# A nanobody at the strand edge of YabP

A phenylalanine stands out among the valines and small polar residues of this site on YabP, a bacterial sporulation protein. It lies on a β-strand whose backbone is open to hydrogen bonding, with an aliphatic patch alongside and acidic side chains nearby. The binder is a nanobody, and both chains are numbered sequentially, without an antibody numbering scheme. All structures and binding outcomes here are computed by a model, not measured.

Target: MEEKVRVKRPHRLNMEDRKRIDFTGITDVVSFDPVKVVLESDYGHITIKGEGLHVNRLSVEKGELDLDGRVDSVCYSEAGMKNKQDSFMSRLLR

Starting nanobody: QVQLVESGGGLVQPGRSLRLSCAASGYISISGFRAWYRQAPGKQRELVASIIGGQPIDYADSVKGRFTISRDNGKNTVYLQMNSLKPEDTAVYYCNVLLGSYWGQGTQVTVSS

Backbone model:
């Protein structure tokens, strides 16, 4: 259970053989399907693309998420933490 | 903005069933994390069940085999089917779709003779 006022949660990522990827400091699972997972952290949104992605373990209290499946990319963005609609780079990437 | 509406609570006798609904309106993910929690007066809030996409992730030990969390395909609604209700299930039930950002009003479930 997260409190309303908190310090940024430390965030780590560990990946093994592109078959498993583990995260700490996750504050939400925004969307989930086997080829695309979007997570939230205090350090930005994390988009994972792959194939056969599924949840191996989740600890909401500890903010830990373990995924199994083939990992093709992991991309961080500031979209959830900044004025993404006003960002020149955000509009350019469309 | 996201609004969660919990519904389906009520006063029921032991052994009966209820189905709670967590309907979301506004901007919200239909495939992300959603969980049911409950809190009895004077007790700590506890996780009851959680789901990511269509995959149930966790159930509290006290509800395993009796409660089922599910998500309607294409709808922004998550359900908690509660069977074989017991007095100890009495609590306000809350739905949470975003960690630490929002709590709904809850829905009261009272199980008593």
């Amino acid at each position: 259970m997260e409190e309303k006022v908190r310090v940024k949660r430390p965030h780590r990522l560990n990946m093994e053989d592109r078959k498993r990827i583990d995260f700490t400091g996750i504050t939400d699972v925004v969307s989930f399907d086997p080829v695309k997972v979007v997570l939230e952290s205090d350090y930005g949104h994390i988009t994972i693309k792959g194939e056969g992605l599924h949840v191996n373990r989740l600890s909401v209290e500890k903010g830990e998420l373990d995924l199994d499946g083939r990992v093709d990319s992991v991309c961080y963005s500031e979209a959830g933490m900044k004025n993404k609609q006003d960002s020149f780079m955000s509009r350019l990437l469309r | 903005q996201v609004q969660l509406v919990e519904s389906g609570g009520g006063l029921v006798q032991p052994g009966r069933s209820l189905r709670l609904s967590c309907a979301a309106s506004g901007y919200i993910s239909i495939s992300g994390f959603r969980a049911w929690y409950r809190q009895a007066p004077g007790k700590q809030r506890e996780l009851v069940a959680s789901i990511i996409g269509g995959q149930p992730i966790d159930y509290a030990d006290s509800v395993k085999g009796r409660f089922t969390i599910s998500r309607d395909n294409g709808k922004n609604t998550v359900y908690l089917q509660m069977n074989s209700l017991k007095p100890e299930d009495t609590a306000v039930y809350y739905c949470n779709v975003l960690l630490g950002s929002y709590w709904g009003q809850g829905t009261q479930v009272t199980v008593s003779s």

The phenylalanine is the target's Phe32. The nanobody's CDR1 runs along the strand from Val29 to Phe32, CDR2 covers Phe32, Val55 and Leu58, and CDR3 rests on Thr27 and Asp28. Each candidate carries mutations in the nanobody and is compared with the reference, the best design so far.

## The aliphatic patch and its rim

The first candidate combines Phe33→His in CDR1 with Leu99→Tyr in CDR3, and in the model this seems to diminish affinity sharply. In the reference, binder Phe33 pairs its backbone with target Val29 and lays its ring against Val29, Leu58 and Val60, while binder Leu99 touches target Thr27. The candidate has no reliable pose. A polar imidazole is plausibly a poor partner for aliphatic side chains, though the tyrosine may share the blame.

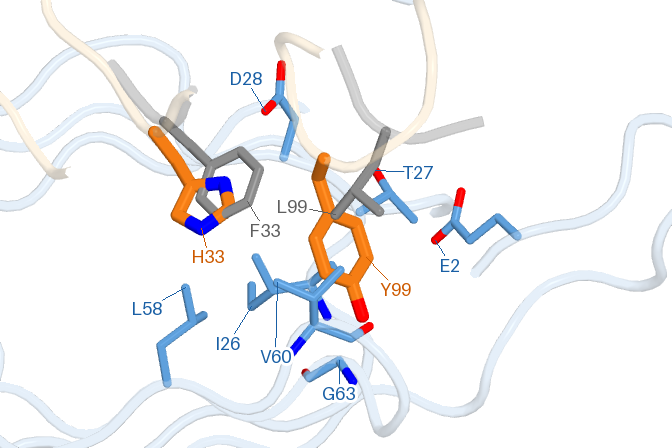
Leu99→Tyr and Phe33→His overlaid on the reference pose near target Thr27, Asp28, Leu58 and Val60, with old side chains gray, new ones orange and target residues blue. In every panel, a dashed line is a polar contact in that particular model; the text follows the consensus of the predictions, so the two can differ.

According to the prediction, Phe33→Asn with Leu99→Ser makes the binder much worse at holding the target. Both hydrophobic side chains give way to small polar ones, and again the model cannot place the nanobody with confidence. I suspect too little nonpolar surface remains to cover the target's Leu58 and Val60.

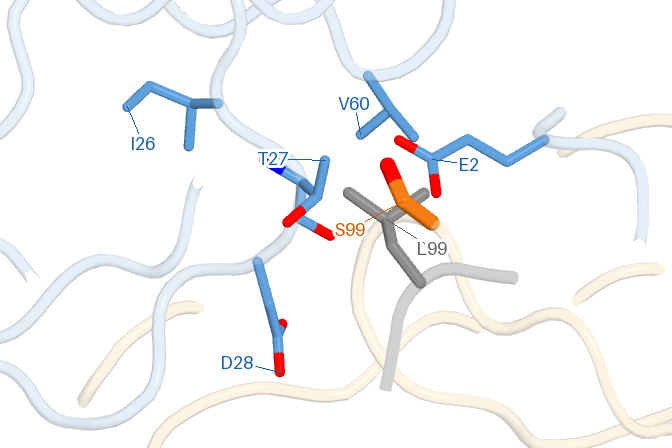
Leu99→Ser overlaid on the reference pose, near target Ile26, Thr27, Asp28 and Val60.

From what the model says, Ile52→Leu with Leu99→Gly likely diminishes binding. Binder Ile52, in CDR2, sits against target Val29, Phe32 and Val55. Leucine keeps the volume but moves the branch point, and glycine removes the side chain that met target Thr27. No dependable pose emerges, so either could be responsible.

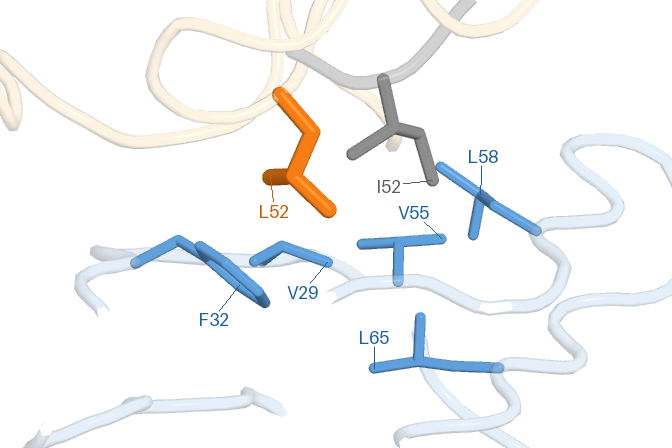
Ile52→Leu among target Val29, Phe32, Val55 and Leu58.

## CDR1 along the target strand

The affinity predicted for Gly32→Tyr with Leu99→Tyr trails that of the reference by a wide margin. Binder Gly32 only grazes target Val29, Val30 and Ser31, but it lies between two residues that hydrogen-bond to the target's backbone. A ring there might disturb that close approach, although the pose is too uncertain to show it and position 99 changes too.

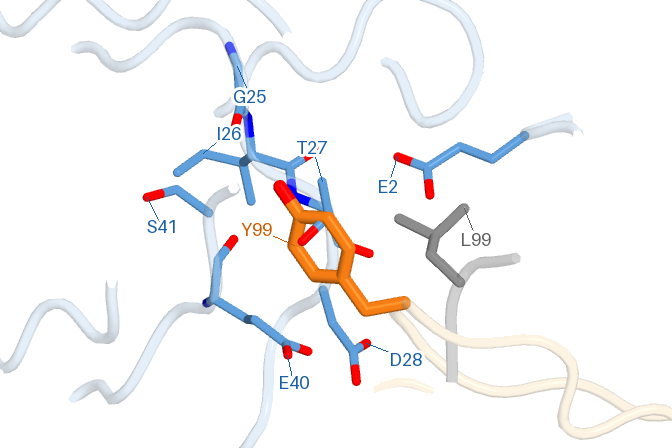
Leu99→Tyr overlaid on the reference pose, near target Ile26, Thr27, Asp28 and Glu40.

For Ser31→Ala with Gly32→Met, the predicted outcome is a loss of affinity. Binder Ser31 hydrogen-bonds to the backbone of target Phe32, and alanine has no hydroxyl to offer. Methionine adds a long side chain right beside the strand. Both are reasonable suspects, and there is no trustworthy pose to choose between them.

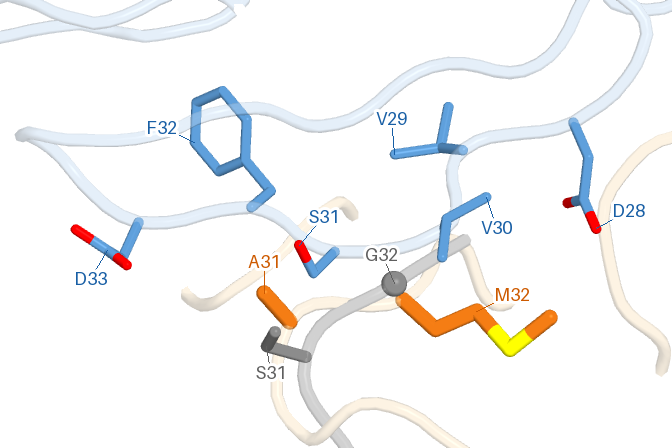
Gly32→Met and Ser31→Ala beside the target strand from Asp28 to Asp33.

In the model, Ser31→Asp with Gln55→Phe seems to diminish affinity greatly. Both original residues bond to the target's backbone, Ser31 at Phe32 and Gln55, in CDR2, at Val55. Neither new side chain can normally donate a hydrogen bond, and the aspartate would bring negative charge near target Asp33. This is inference from chemistry, since the model settles on no clear pose.

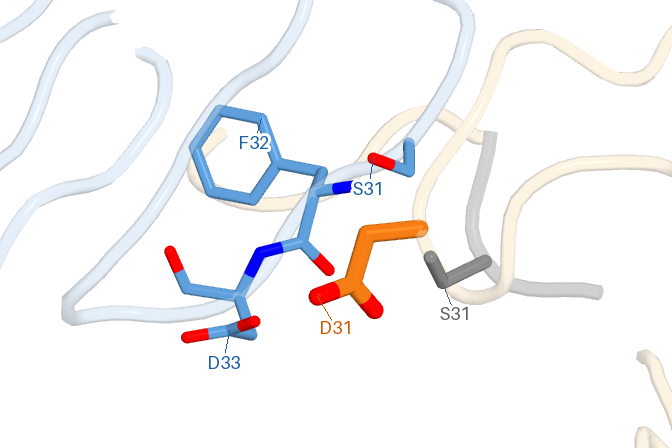
Ser31→Asp overlaid on the reference pose, near target Ser31, Phe32 and Asp33.

## CDR3 and the acidic flank

According to the prediction, Leu98→Gly with Ser101→Lys makes the binder better at holding the target. Binder Leu98 lay against target Asp28, whereas the glycine just brushes Thr27 and Asp28. Binder Ser101 had no steady partner, and the lysine reaches target Glu40 to form a salt bridge. The gain could come from the charge pair, from taking a greasy side chain off a carboxylate, or from both. The two mutations are carried into the new reference.

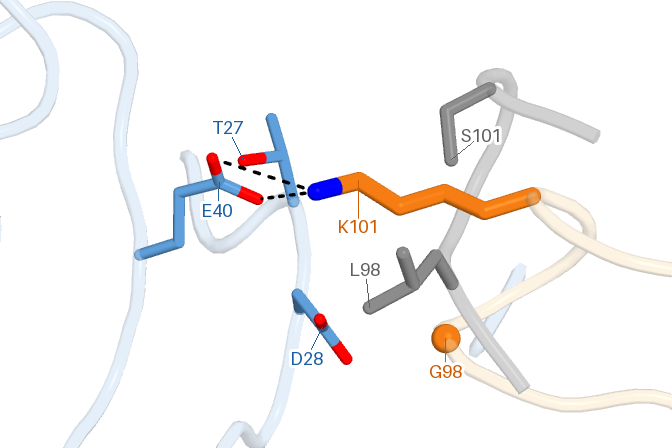
Leu98→Gly and Ser101→Lys with target Thr27, Asp28 and Glu40.

## CDR1 and CDR2 around the target's phenylalanine

From what the model says, Ile30→Ser with Ile52→Val likely enhances binding. Binder position 30 has no lasting target contact in either form. Val52 keeps target Phe32 and Val55 but lets go of Val29, and binder Ser29 loses its hydrogen bond to the backbone of target Val30. The contacts do not explain the gain, though a compact β-branched residue may simply fit better at 52. This candidate becomes the reference.

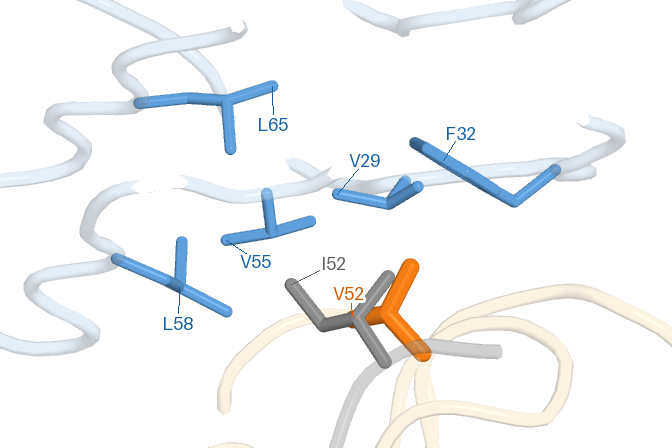
Ile52→Val among target Val29, Phe32, Val55 and Leu58.

The computed affinity with Phe33→Val and Lys101→His falls far below that of the reference. Valine is hydrophobic but probably too short to span target Val29, Leu58 and Val60 as the ring does. Histidine, shorter than lysine and mostly neutral, is a doubtful partner for target Glu40. The model finds no convincing pose in which to check either idea.

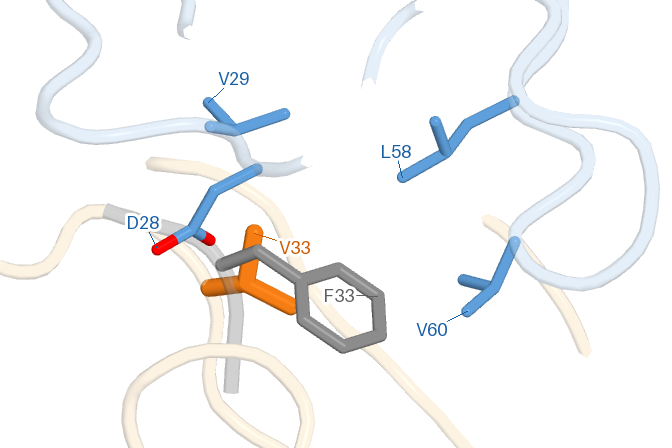
Phe33→Val near target Asp28, Val29, Leu58 and Val60.

For Tyr27→Phe with Gly32→Ala, the prediction is a large loss of affinity. Binder Tyr27, in CDR1, only skims target Asn83, and the phenylalanine has no steady contact. Ala32 still brushes target Val29, Val30 and Ser31 but no longer Phe32, and binder Ser31 loses its main-chain hydrogen bond with target Phe32. Even a methyl group may be enough to disturb the strand pairing, although the change at 27 cannot be excluded.

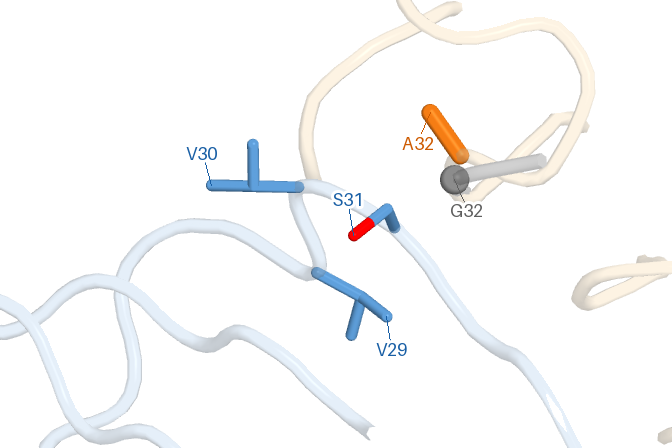
Gly32→Ala beside target Val29, Val30 and Ser31.

Tyr27→Ile with Ile57→Val seems, in the model, to leave affinity intact. The faint contact between binder position 27 and target Asn83 disappears, while Val57 in CDR2 leans on target Val55 just as the isoleucine did. Neither the ring at 27 nor the extra carbon at 57 appears essential. With nothing gained, the reference stays.

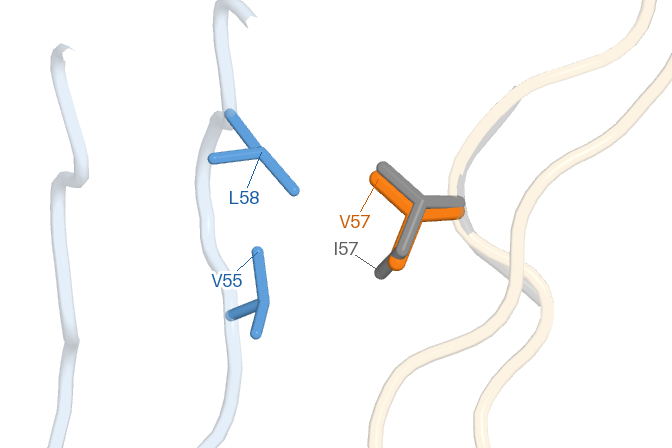
Ile57→Val near target Val55 and Leu58.

According to the prediction, Gly32→Asp with Tyr102→Ile leaves the binder worse at holding the target. Binder position 102 has no stable contact before or after. The pose shifts, and Asp32 pairs its backbone with target Val29 and Val30, touches Ser31 and bonds to the backbone of Phe32. Binder Ser31 gives up its bonds to target Phe32 for one to Asp28. New contacts also form from binder Ile57 to target Leu58 and from binder Lys101 to target Asp28, but they apparently do not repay the loss of the original alignment.

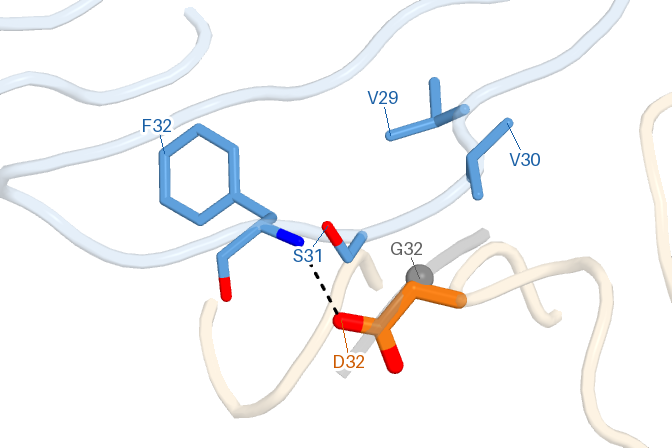
Gly32→Asp along target Val29, Val30, Ser31 and Phe32.

From what the model says, Tyr27→Phe with Gly32→Lys likely diminishes binding severely. Both original residues touch the target only lightly, yet the candidate has no credible pose. Acidic and basic replacements for binder Gly32 have now both appeared in weaker predicted binders, which suggests a problem of space or backbone geometry more than of charge.

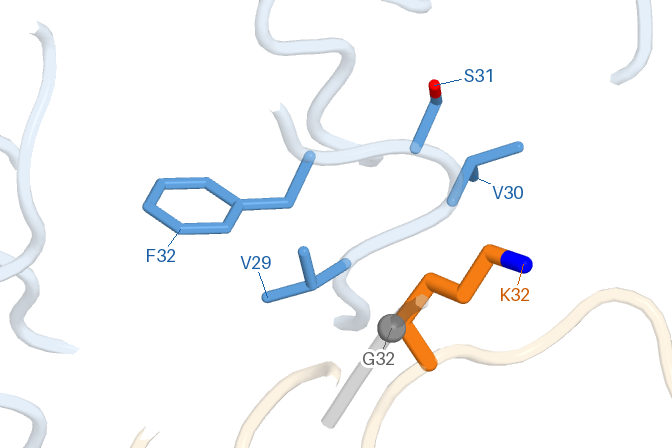
Gly32→Lys along target Val29, Val30, Ser31 and Phe32.

The affinity predicted for Ser31→Asn with Pro56→Val exceeds that of the reference. Binder Asn31 keeps the serine's hydrogen bonding to the backbone of target Phe32, main-chain pairing included, while its packing moves from target Phe32 to target Ser31. An amide can donate a hydrogen bond, which the alanine and aspartate side chains tried here cannot. Position 56 has no steady contact either way, but losing the proline might relax CDR2, so the credit cannot be divided. Both mutations enter the reference.

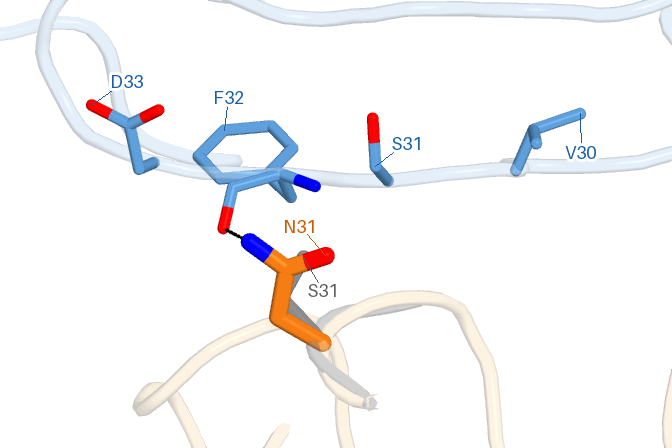
Ser31→Asn beside target Val30, Ser31, Phe32 and Asp33.

## The patch between CDR1 and CDR3

For Gly32→Gln with Phe33→Tyr, the computed outcome is a steep loss of affinity. Binder Gln32 bonds to target Asp28 and rests on Val30. Tyr33 retains the backbone bond to target Val29 and the contact with Leu58, but loses Val60, perhaps because a hydroxyl is unwelcome on that nonpolar surface. Binder Ser29 also comes off target Ser31. The price is evidently not met by new contacts from binder Gln55 to target His54 and a salt bridge from binder Lys101 to target Asp28.

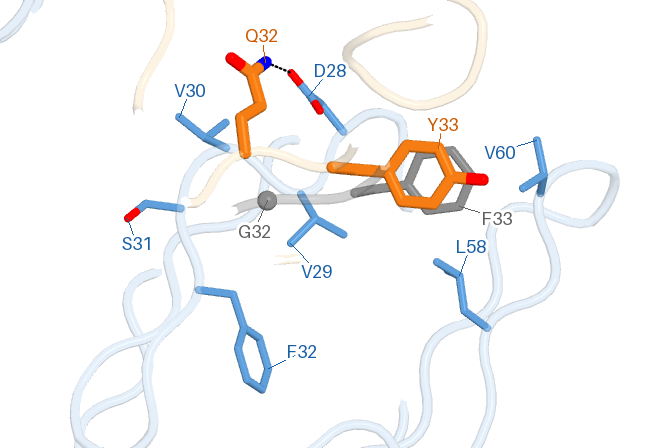
Phe33→Tyr and Gly32→Gln with target Asp28, Val29, Val30, Leu58 and Val60.

In the model, Leu99→Met with Lys101→Ser seems to leave affinity about where it was. In the current reference, binder Leu99 lies across target Ile26, Thr27, Asp28, Leu58 and Val60, and methionine keeps all but Ile26. The salt bridge to target Glu40 goes, while binder Asn31 and Ile57 pick up target Phe32 and Leu58, respectively. Either the bridge is worth little or the other changes offset it, so I would not attribute the earlier CDR3 gain to the lysine alone. The reference is unchanged.

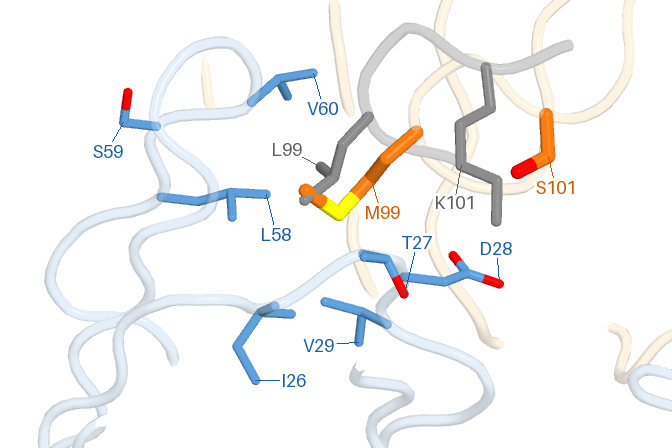
Leu99→Met and Lys101→Ser, with target Ile26, Thr27, Asp28, Leu58 and Val60.

According to the prediction, Phe33→Ile with Gly98→Asn makes the binder far worse at holding the target. Binder Ile33 keeps the backbone bond and touches target Val29, but reaches neither Leu58 nor Val60. Asn98 puts a side chain back against target Asp28, and binder Leu99 also loses target Leu58. Uncovering the aliphatic patch is the likeliest cost, suggesting that position 33 needs reach as well as hydrophobicity.

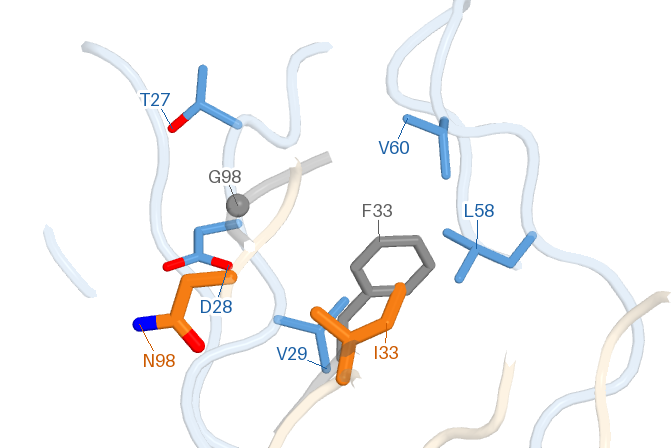
Phe33→Ile and Gly98→Asn with target Thr27, Asp28, Val29, Leu58 and Val60.

## The far end of the target strand

From what the model says, Tyr27→Val with Gly53→Trp likely diminishes binding a great deal. Binder Tyr27, now grazing target Met81, loses that slight contact. Binder Gly53, in CDR2, lies just within reach of target Phe32, and the tryptophan settles on Phe32 and Pro34. That looks attractive, but binder Asn31 loses its main-chain bond with target Phe32, as though the indole wedges the strands apart.

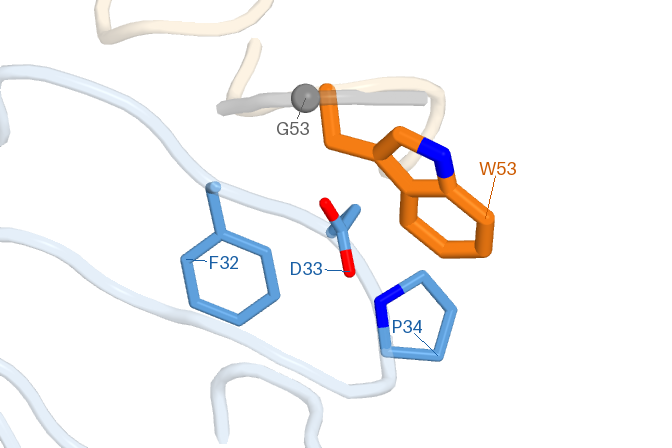
Gly53→Trp beside target Phe32, Asp33 and Pro34.

The predicted affinity with Tyr27→Asp and Gly32→Ala trails that of the reference. Binder Asp27 makes no steady contact, and Ala32 again falls short of target Phe32. Binder Asn31 gains packing on that residue but loses a hydrogen bond to its backbone, Val52 trades target Val55 for Val29, and binder Ser29 gains a bond to target Ser31. Both Ala32 candidates thus weaken the bonding at position 31, which points toward the methyl group without isolating it.

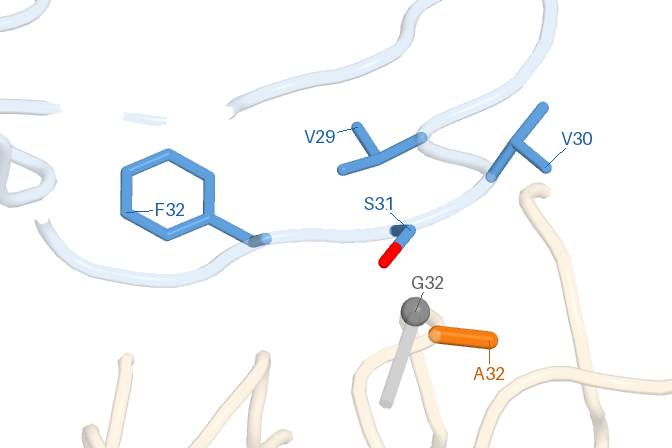
Gly32→Ala along target Val29, Val30, Ser31 and Phe32.

## What the site asks of a binder

The best design is the reference carrying Ile30→Ser, Ser31→Asn, Ile52→Val, Pro56→Val, Leu98→Gly and Ser101→Lys. It is predicted to bind far better than the starting nanobody, with a confidently modelled interface.

Final nanobody: QVQLVESGGGLVQPGRSLRLSCAASGYISSNGFRAWYRQAPGKQRELVASIVGGQVIDYADSVKGRFTISRDNGKNTVYLQMNSLKPEDTAVYYCNVGLGKYWGQGTQVTVSS

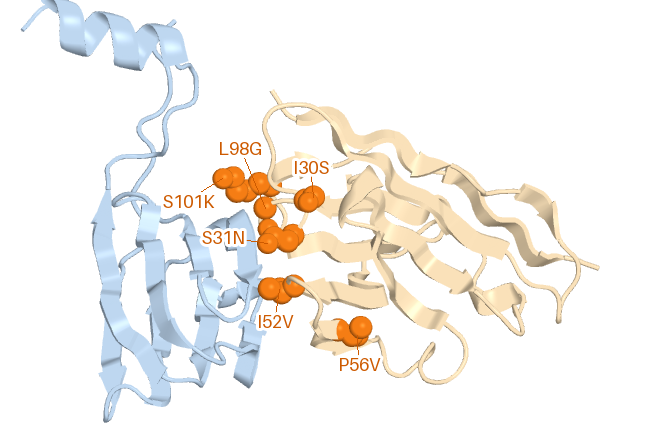
The final complex, with the target pale blue, the binder pale orange and the side chains that differ from the start shown as orange spheres.

The predictions favor a CDR1 that pairs closely with the target's strand at Val29 and Phe32. That means a small hydrogen-bond donor such as asparagine or serine at binder position 31, glycine at 32 and phenylalanine at 33, its ring covering target Leu58 and Val60. Every candidate that replaces Gly32 or Phe33 fares worse in the model, though always with a second mutation present.

Around that core, the model favors compact aliphatic residues at binder positions 52 and 57 against target Phe32 and Val55, and retains Gln55 bonded to the backbone of target Val55. In CDR3 it prefers glycine at 98 and leucine or methionine at 99. A lysine at 101 complements target Glu40 but may be dispensable.

The predictions argue against polar or shorter side chains at binder position 33, any side chain at 32, bulk at 53, and extra contacts bought at the expense of the backbone hydrogen bonds to the target's Phe32.